A serine sitting between an aspartate and a leucine, at the start of a helix, was the landmark of this site. In carrier proteins, the serine of that motif typically bears the phosphopantetheine arm. Our target was a phosphopantetheine-containing protein from Saccharomonospora, and the binder was a helical miniprotein of 94 residues. Every structure and binding outcome here was computed, and none was measured.

The target sequence was: MSDPDISMEELGELLSSSSGVRVDTAELTAATTFDDLGLDSLAVLGVITAIERNRGVVLPPEAQETRSVREFLTILNDTLRKAA

The starting binder was: SLEALFRFLDALDRSDSDDGYEQMREILRFLEEDGDETEPFLAVRALLRDVTQYRLERFERSGSPPEEIRRRARFLIRAMRDHVKKVIEEVRAQ

A model of the two together, with the target as the first chain:
């Protein structure tokens, strides 16, 4: 059974590859923000673009406005579940 | 130049435009017309052009309400302006 959800580890790898900033997934917490990782809003928009192209989905406006990595992941996985 | 791009984006953010599509098209025109060939500028231009073109194309086909387009365009403009400022500061710190 294939789970459409993206894990925090998978998101960390995607952030690293899309932004060029190293993301240590072992140190991500529920409170980690994109600012903590050195990722500005434009970097987050670039990640959203990559996800939308790769998964064929459209993320809601709230995704671009989140500061929390975990909140972003929740929105992303909610979107992926609905598209499945 | 990066400084001219920052001033353009900051001015665009301060305008109270109802037309998010026109704002995105103005960004693309500015990026095409600036003749700066420095490496920092060219890298920023490529990124901003890619993100802006993708969003313009998607939103034109989506049929999204004008207020959603305005919200998305305003966020994009601010995100781009802040990024450009960060790059300017990084270049100056070298």
């Amino acid at each position: 059974m294939s789970d459409p959800d993206i894990s925090m580890e998978e998101l960390g790898e995607l952030l690293s590859s899309s932004s060029g900033v190293r993301v240590d997934t072992a140190e991500l917490t529920a409170a980690t923000t994109f600012d903590d990782l050195g990722l500005d809003s434009l970097a987050v928009l670039g990640v959203i673009t990559a996800i939308e192209r790769n998964r064929g989905v459209v993320l809601p406006p709230e995704a671009q406005e989140t500061r929390s990595v975990r909140e972003f992941l929740t929105i992303l996985n909610d979107t992926l579940r609905k598209a499945a | 130049s990066l400084e001219a791009l920052f001033r353009f984006l900051d001015a665009l953010d301060r305008s109270d435009s109802d037309d998010g599509y026109e704002q995105m098209r103005e960004i693309l025109r500015f990026l095409e017309e600036d003749g700066d060939e420095t490496e920092p500028f060219l890298a920023v231009r490529a990124l901003l052009r890619d993100v802006t073109q993708y969003r313009l194309e998607r939103f034109e086909r989506s049929g999204s309400p004008p207020e959603e387009i305005r919200r998305r365009a305003r966020f994009l403009i601010r995100a781009m302006r802040d990024h450009v400022k960060k790059v300017i500061e990084e270049v100056r710190a070298q």

The binder approached with its third and fourth helices. The third ran along the target helix carrying Leu42, Leu45, Thr49, Glu52 and Arg53. The fourth covered that serine, Ser41, and its neighbour Asp40, and reached the target's Pro61, Gln64 and Glu65. Each step altered the best binder so far, which I'll call the reference.

The first step put glutamine in place of Tyr54 and leucine in place of Glu68. The tyrosine had rested against the target's Thr49 and Arg53 and hydrogen-bonded to Glu52, while the glutamate had touched Pro61. Next to the reference, this variant was predicted to bind worse. It had no reliable bound arrangement. Losing the broad aromatic ring may have mattered, but the two replacements were not separated.

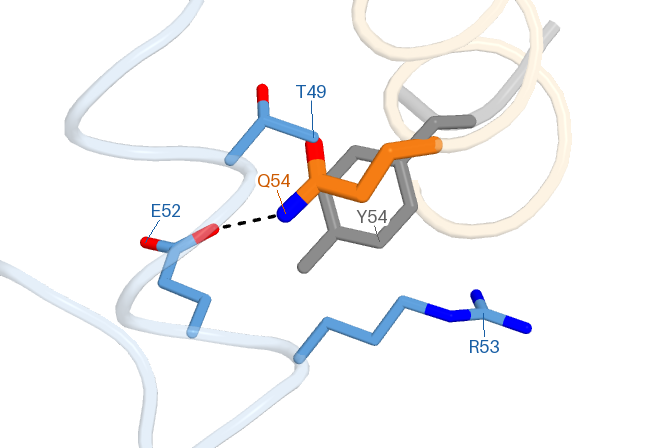
Glutamine in place of Tyr54 near the target's Thr49, Glu52 and Arg53, with the old side chain gray, the new one orange and target residues blue. Dashes in these pictures mark polar contacts in a single prediction; the text goes by what most predictions agree on, which may be fewer bonds.

Next came isoleucine in place of Leu47, which had leaned on the target's Leu42, and asparagine in place of Ala79, which had sat against its Ser41. The predicted effect was weaker binding. Again the binder could not be placed with confidence. Either altered branching or a larger polar group might have disturbed a close fit.

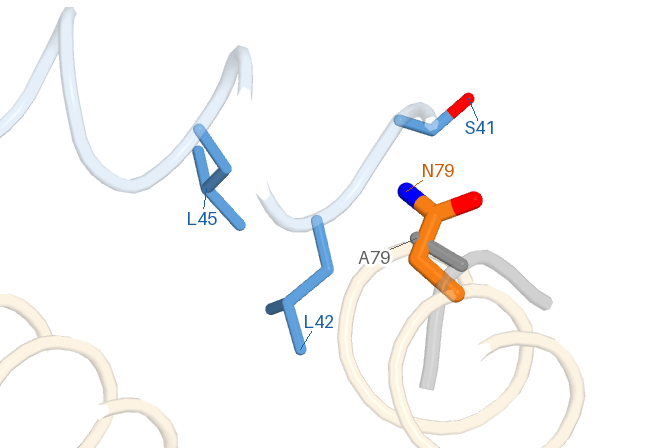
Asparagine in place of Ala79, with the target's Ser41, Leu42 and Leu45.

The third step tried valine in place of Glu68, the neighbour of the target's Pro61. This variant's modelled binding underperformed the reference, and there were no dependable contacts to inspect. Both variants with a hydrophobic residue here had now fared worse, suggesting a preference for a polar or charged one.

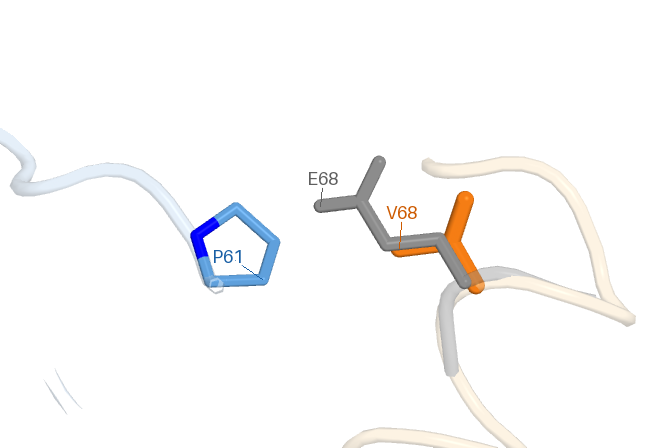
Valine in place of Glu68, laid onto the earlier design's pose beside the target's Pro61.

Then we had leucine in place of Tyr21, in the second helix, and glutamate in place of Ser62, in the third. Neither old residue had kept consistent contact with the target. The result was computed to be a tighter binder than the reference, and both replacements were carried forward. Leu21 still made no lasting contact, and Glu62 only grazed the target's Val58, so the interface offered little explanation.

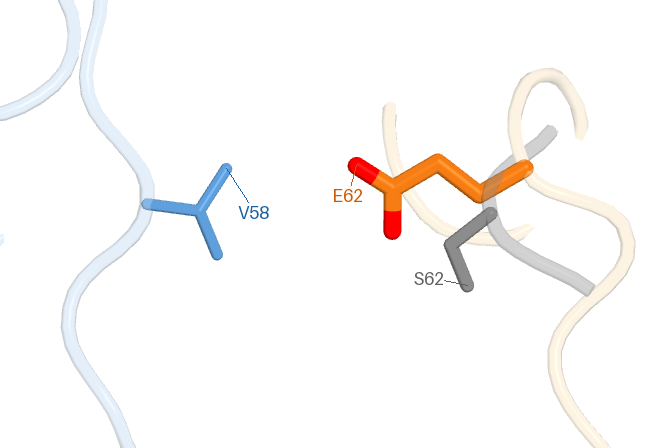
Glutamate in place of Ser62, near the target's Val58.

The fifth step put alanine in place of Met80, a fourth-helix residue that had just brushed the target's Leu42. With alanine introduced, predicted affinity rose sharply, and this became the reference. Ala80 touched Leu42 just as lightly. Elsewhere, the binder's Arg55 settled against the target's Leu45 and hydrogen-bonded to Thr49, while the binder's Arg71 lost its salt bridge to Glu65. Removing bulk plausibly let the helices seat better on the target.

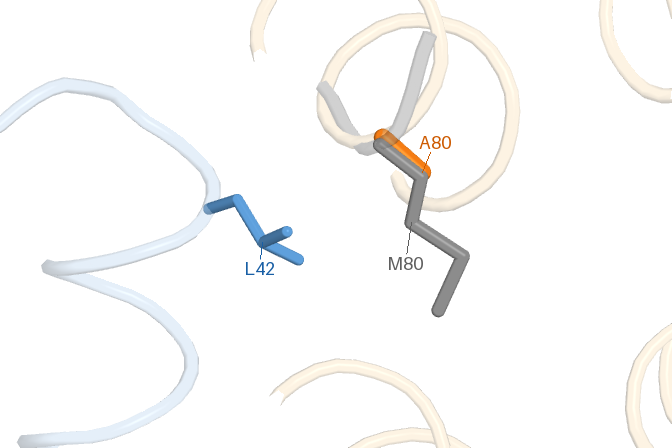
Alanine in place of Met80, beside the target's Leu42.

Lysine in place of Arg55 came together with arginine in place of Lys85. Arg55 had held those contacts with the target's Leu45 and Thr49, whereas Lys85 had no regular partner there. The pair was essentially binding-neutral in the prediction, and the reference stayed. Lys55 merely skimmed the target's Leu45 and Gln64, and the binder's Arg72 gained packing against Gln64. The hydrogen bond to Thr49 seemed dispensable, or its loss was offset.

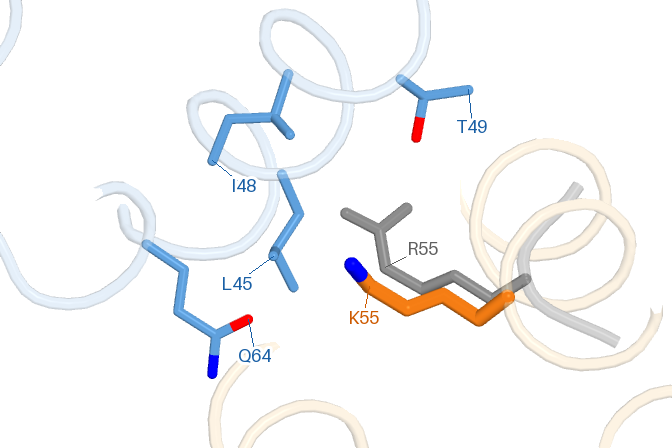
Lysine in place of Arg55, with the target's Leu45, Ile48, Thr49 and Gln64.

The seventh step put leucine in place of Lys86, which had lain against the target's Asp40 and formed a salt bridge with it. Compared with the reference, the variant was expected to bind about equally well, and it was not kept. Leucine scarcely reached Asp40. Exposed salt bridges compete with water, which may be why this one counted for little.

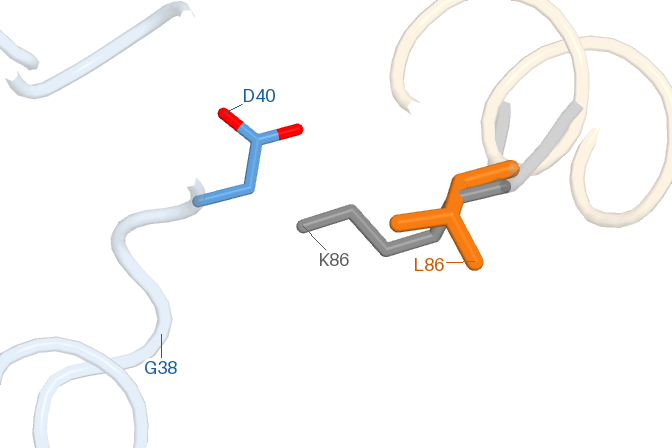
Leucine in place of Lys86, near the target's Gly38 and Asp40.

Now consider glycine in place of Asp50 with tyrosine in place of Phe75. The aspartate had paired with the target's Arg53, and the phenylalanine had nestled among its Ser41, Leu45, Gln64 and Glu65. The predicted effect was much weaker binding. Gly50 hardly met the target, while Tyr75 kept Leu45 and Gln64 and hydrogen-bonded to the latter's backbone. The binder's Arg55 lost its hold on Leu45 and Thr49, and its Lys86 lost the salt bridge. Glycine may have loosened the helix, or the added hydroxyl may have shifted the ring.

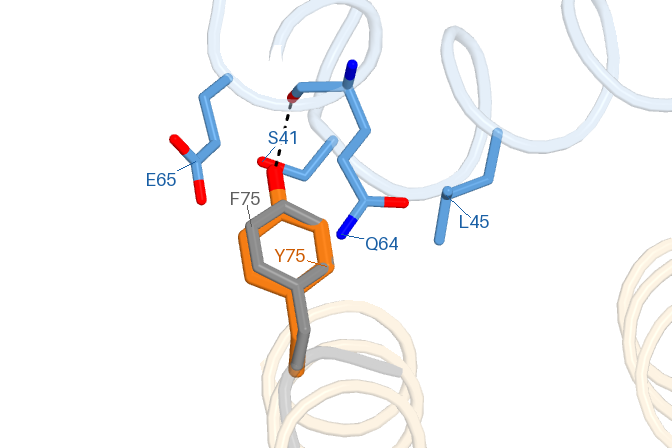
Tyrosine in place of Phe75, among the target's Ser41, Leu45, Gln64 and Glu65.

The ninth step put serine in place of Asp50, changing only that partner of the target's Arg53. Its computed binding roughly paralleled the reference, which was retained. Serine made faint contact with the target's Thr49 and Arg53, and the binder's Arg55 again lost its packing and hydrogen bond. Those losses and the missing bridge to Arg53 were therefore unlikely to explain the previous large drop by themselves.

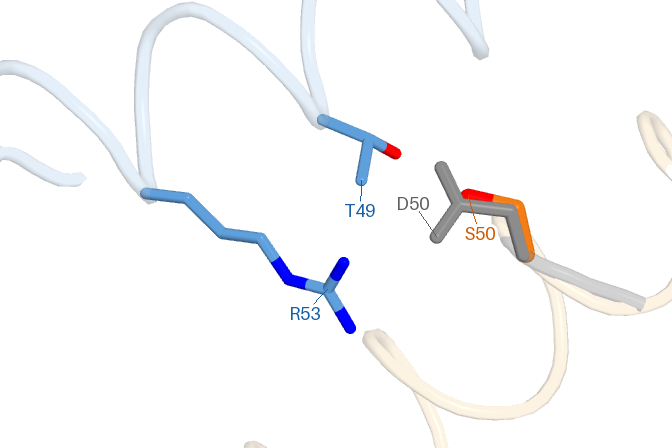
Serine in place of Asp50, facing the target's Thr49 and Arg53.

Lysine in place of Arg74 was evaluated next, at a fourth-helix position without persistent target contact. The resulting binder was modelled as about as tight as the reference, and was set aside. Lysine also stayed clear of the target and preserved the charge, so presumably little changed.

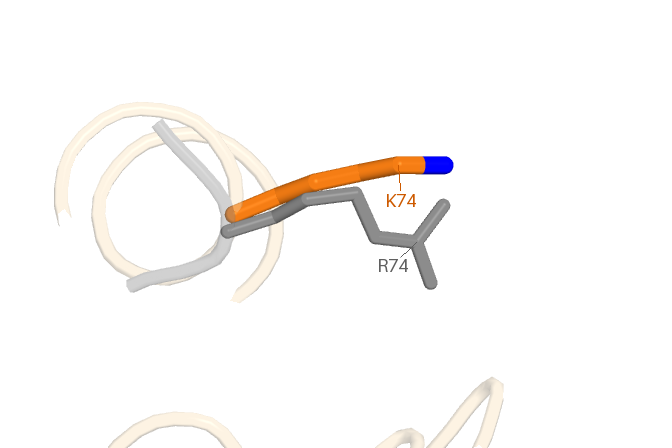
Lysine in place of Arg74, with no target residue near enough to draw.

The eleventh step combined asparagine in place of Arg55 with leucine in place of Phe75. Both old residues had pressed on the target's Leu45, with the arginine also reaching Thr49 and the ring Ser41, Gln64 and Glu65. With these introduced, predicted affinity fell. Asn55 only brushed Thr49, and Leu75 lay against the target's Pro61 and Glu65, its backbone hydrogen-bonding to Gln64. The binder's Arg71 and Arg72 rearranged their contacts, and its Lys86 lost the salt bridge. Uncovering Leu45 was a plausible cause, though neither replacement could be singled out.

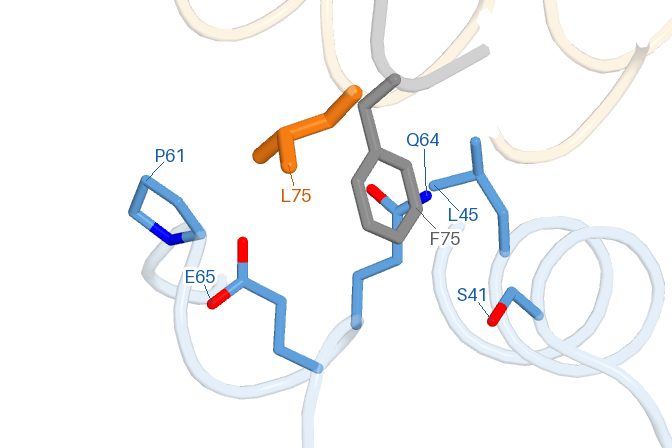
Leucine in place of Phe75, with the target's Ser41, Leu45, Pro61, Gln64 and Glu65.

Then came phenylalanine in place of Arg72, which had rested on the target's Pro61 and hydrogen-bonded to Gln64. This replacement was a predicted gain for binding, and it joined the reference. Yet the ring only grazed the target's Leu45 and Gln64, and the binder's Arg55 lost its packing on Leu45 and its bond to Thr49. The contacts did not account for the gain.

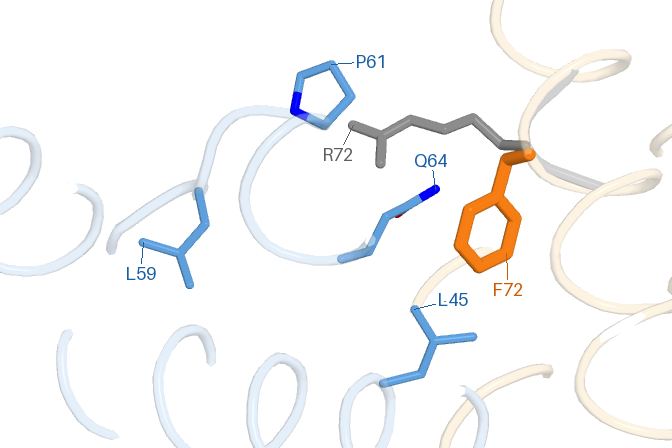
Phenylalanine in place of Arg72, near the target's Leu45, Leu59, Pro61 and Gln64.

The thirteenth step put glutamate in place of Asp50, still paired with the target's Arg53. Beside the reference, the variant was predicted to bind about equally well, so aspartate stayed. Glutamate kept the salt bridge and reached the target's Thr49, and the binder's Tyr54 gained contact with Arg53. As with serine, the position appeared tolerant.

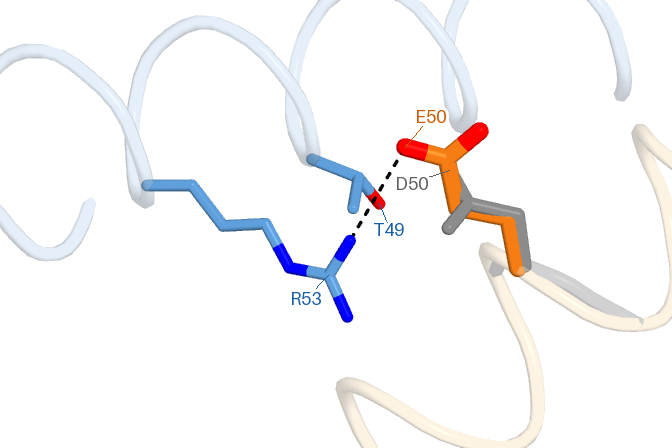
Glutamate in place of Asp50, facing the target's Thr49 and Arg53.

Arginine in place of His83 followed. The histidine had hydrogen-bonded to the target's Asp40 and lain against both it and Leu42. Binding was expected to get neither appreciably stronger nor weaker, and the reference stood. Arginine kept the Leu42 contact and formed a salt bridge with Asp40, but the binder's Lys86 lost its own. One bridge had apparently been traded for another.

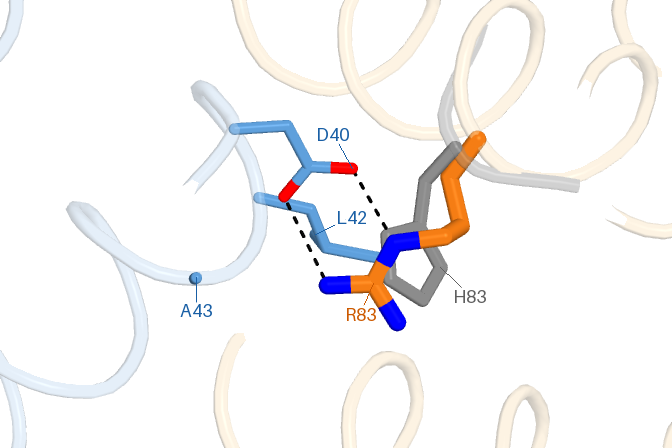
Arginine in place of His83, with the target's Asp40, Leu42 and Ala43.

The fifteenth step put aspartate in place of Val51, a third-helix residue resting on the target's Leu45. In predicted binding, the variant fell short of the reference. Aspartate still touched Leu45 and added hydrogen bonds to the target's Thr49 and the backbone of Gly46. Those bonds probably could not repay the cost of stripping water from a charge beside a hydrophobic patch.

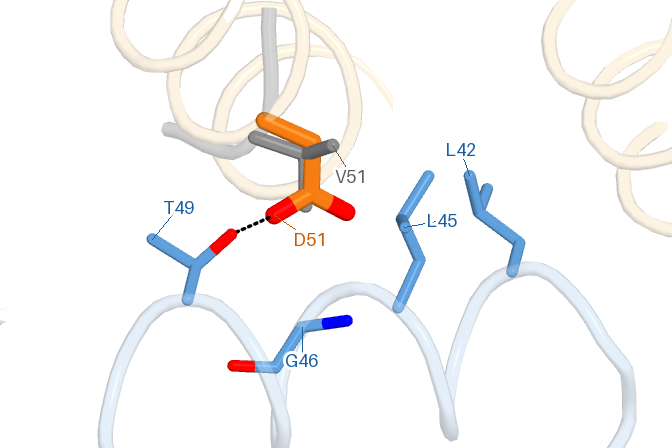
Aspartate in place of Val51, among the target's Leu42, Leu45, Gly46 and Thr49.

Next under evaluation was lysine in place of Ala80, which had lightly touched the target's Leu42. The result was computed to be a far looser binder than the reference. No trustworthy complex emerged. With both methionine and lysine well behind alanine, the simplest reading was that a long side chain did not fit here, and a charge may have added to the cost.

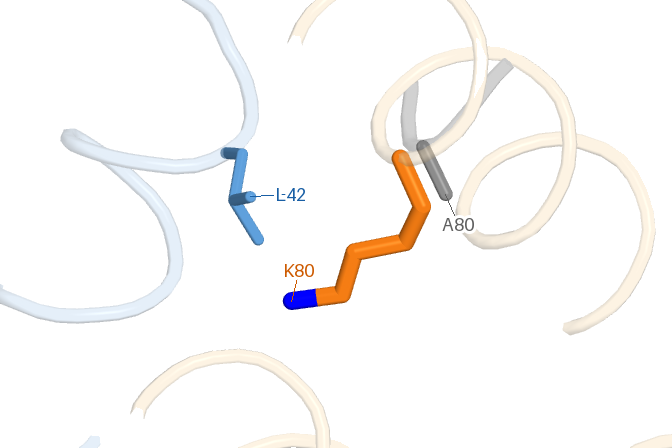
Lysine in place of Ala80, beside the target's Leu42.

Another step put aspartate in place of His83, the residue against the target's Asp40 and Leu42. With it introduced, modelled affinity dropped. Aspartate touched both and hydrogen-bonded to the backbone of Leu42, but brought its negative charge close to Asp40. The binder also lost Ala79's contact with Leu42 and Lys86's salt bridge. Since arginine had been tolerated, repulsion seemed the likely reason.

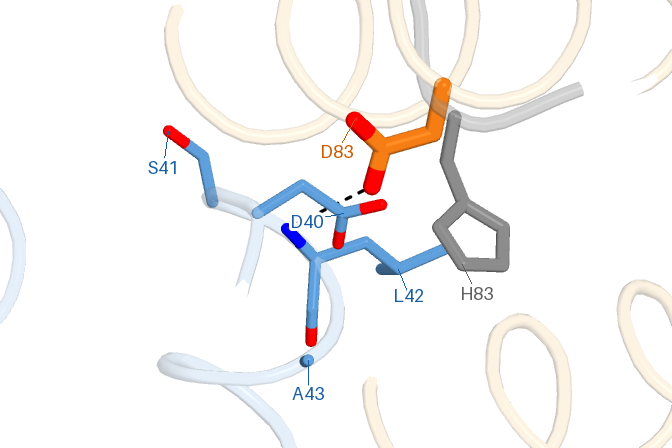
Aspartate in place of His83, with the target's Asp40, Ser41, Leu42 and Ala43.

Leucine in place of Phe72 was then paired with phenylalanine in place of Leu76. Both old residues had skimmed the target's Leu45, the former also Gln64 and the latter Leu42. The exchange was a predicted loss for binding. Leu72 met the target's Pro61, Phe76 pressed on its Leu42 and Leu45, and the binder's Leu48, Tyr54 and Arg55 gained contacts too. That richer interface did not explain the loss, which could have come from either replacement.

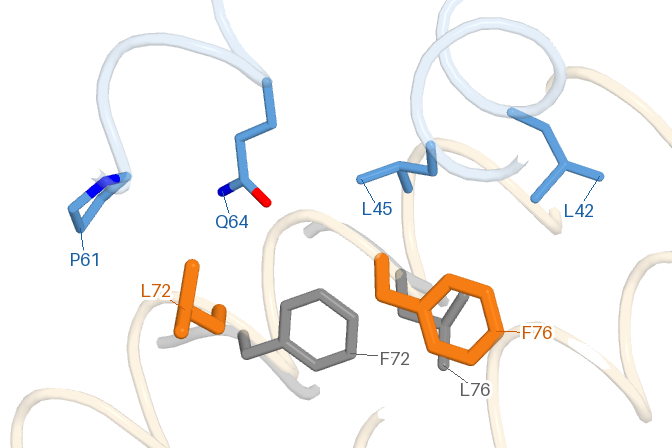
Phenylalanine in place of Leu76 and leucine in place of Phe72, with the target's Leu42, Leu45, Pro61 and Gln64.

The best design overall came from the twelfth step, and it was predicted to bind far better than the start. It carried leucine in place of Tyr21, glutamate in place of Ser62, alanine in place of Met80 and phenylalanine in place of Arg72.

Its sequence was: SLEALFRFLDALDRSDSDDGLEQMREILRFLEEDGDETEPFLAVRALLRDVTQYRLERFEREGSPPEEIRRFARFLIRAARDHVKKVIEEVRAQ

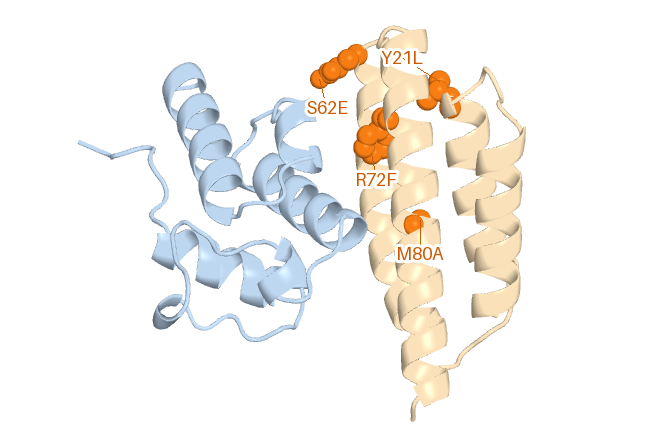
The whole final complex, with the target pale blue, the binder pale orange and the side chains that differ from the start as orange spheres.

So what did this target want? The predictions favored a nonpolar cover over its Ser41, Leu42 and Leu45, supplied in the confidently modelled final complex by the binder's Leu47, Val51, Phe75 and Ala79. Of those, only Val51 was tested alone. At one end, the binder's Tyr54 and Arg58 engaged the target's Glu52, and at the other, histidine or arginine at binder position 83 suited the target's Asp40. The clearest predicted gains from single replacements came from a small alanine at binder position 80 and phenylalanine at 72, although both scarcely touched the target. The salt bridges from the binder's Asp50 and Lys86 could each be given up at little predicted cost.

The predictions argued against long side chains at binder position 80, negative charge at 51 or 83, and valine at 68. They also disfavored the combinations that replaced the binder's Tyr54 or Phe75. Above all, they favored side chains of fitting size and charge over simply adding contacts.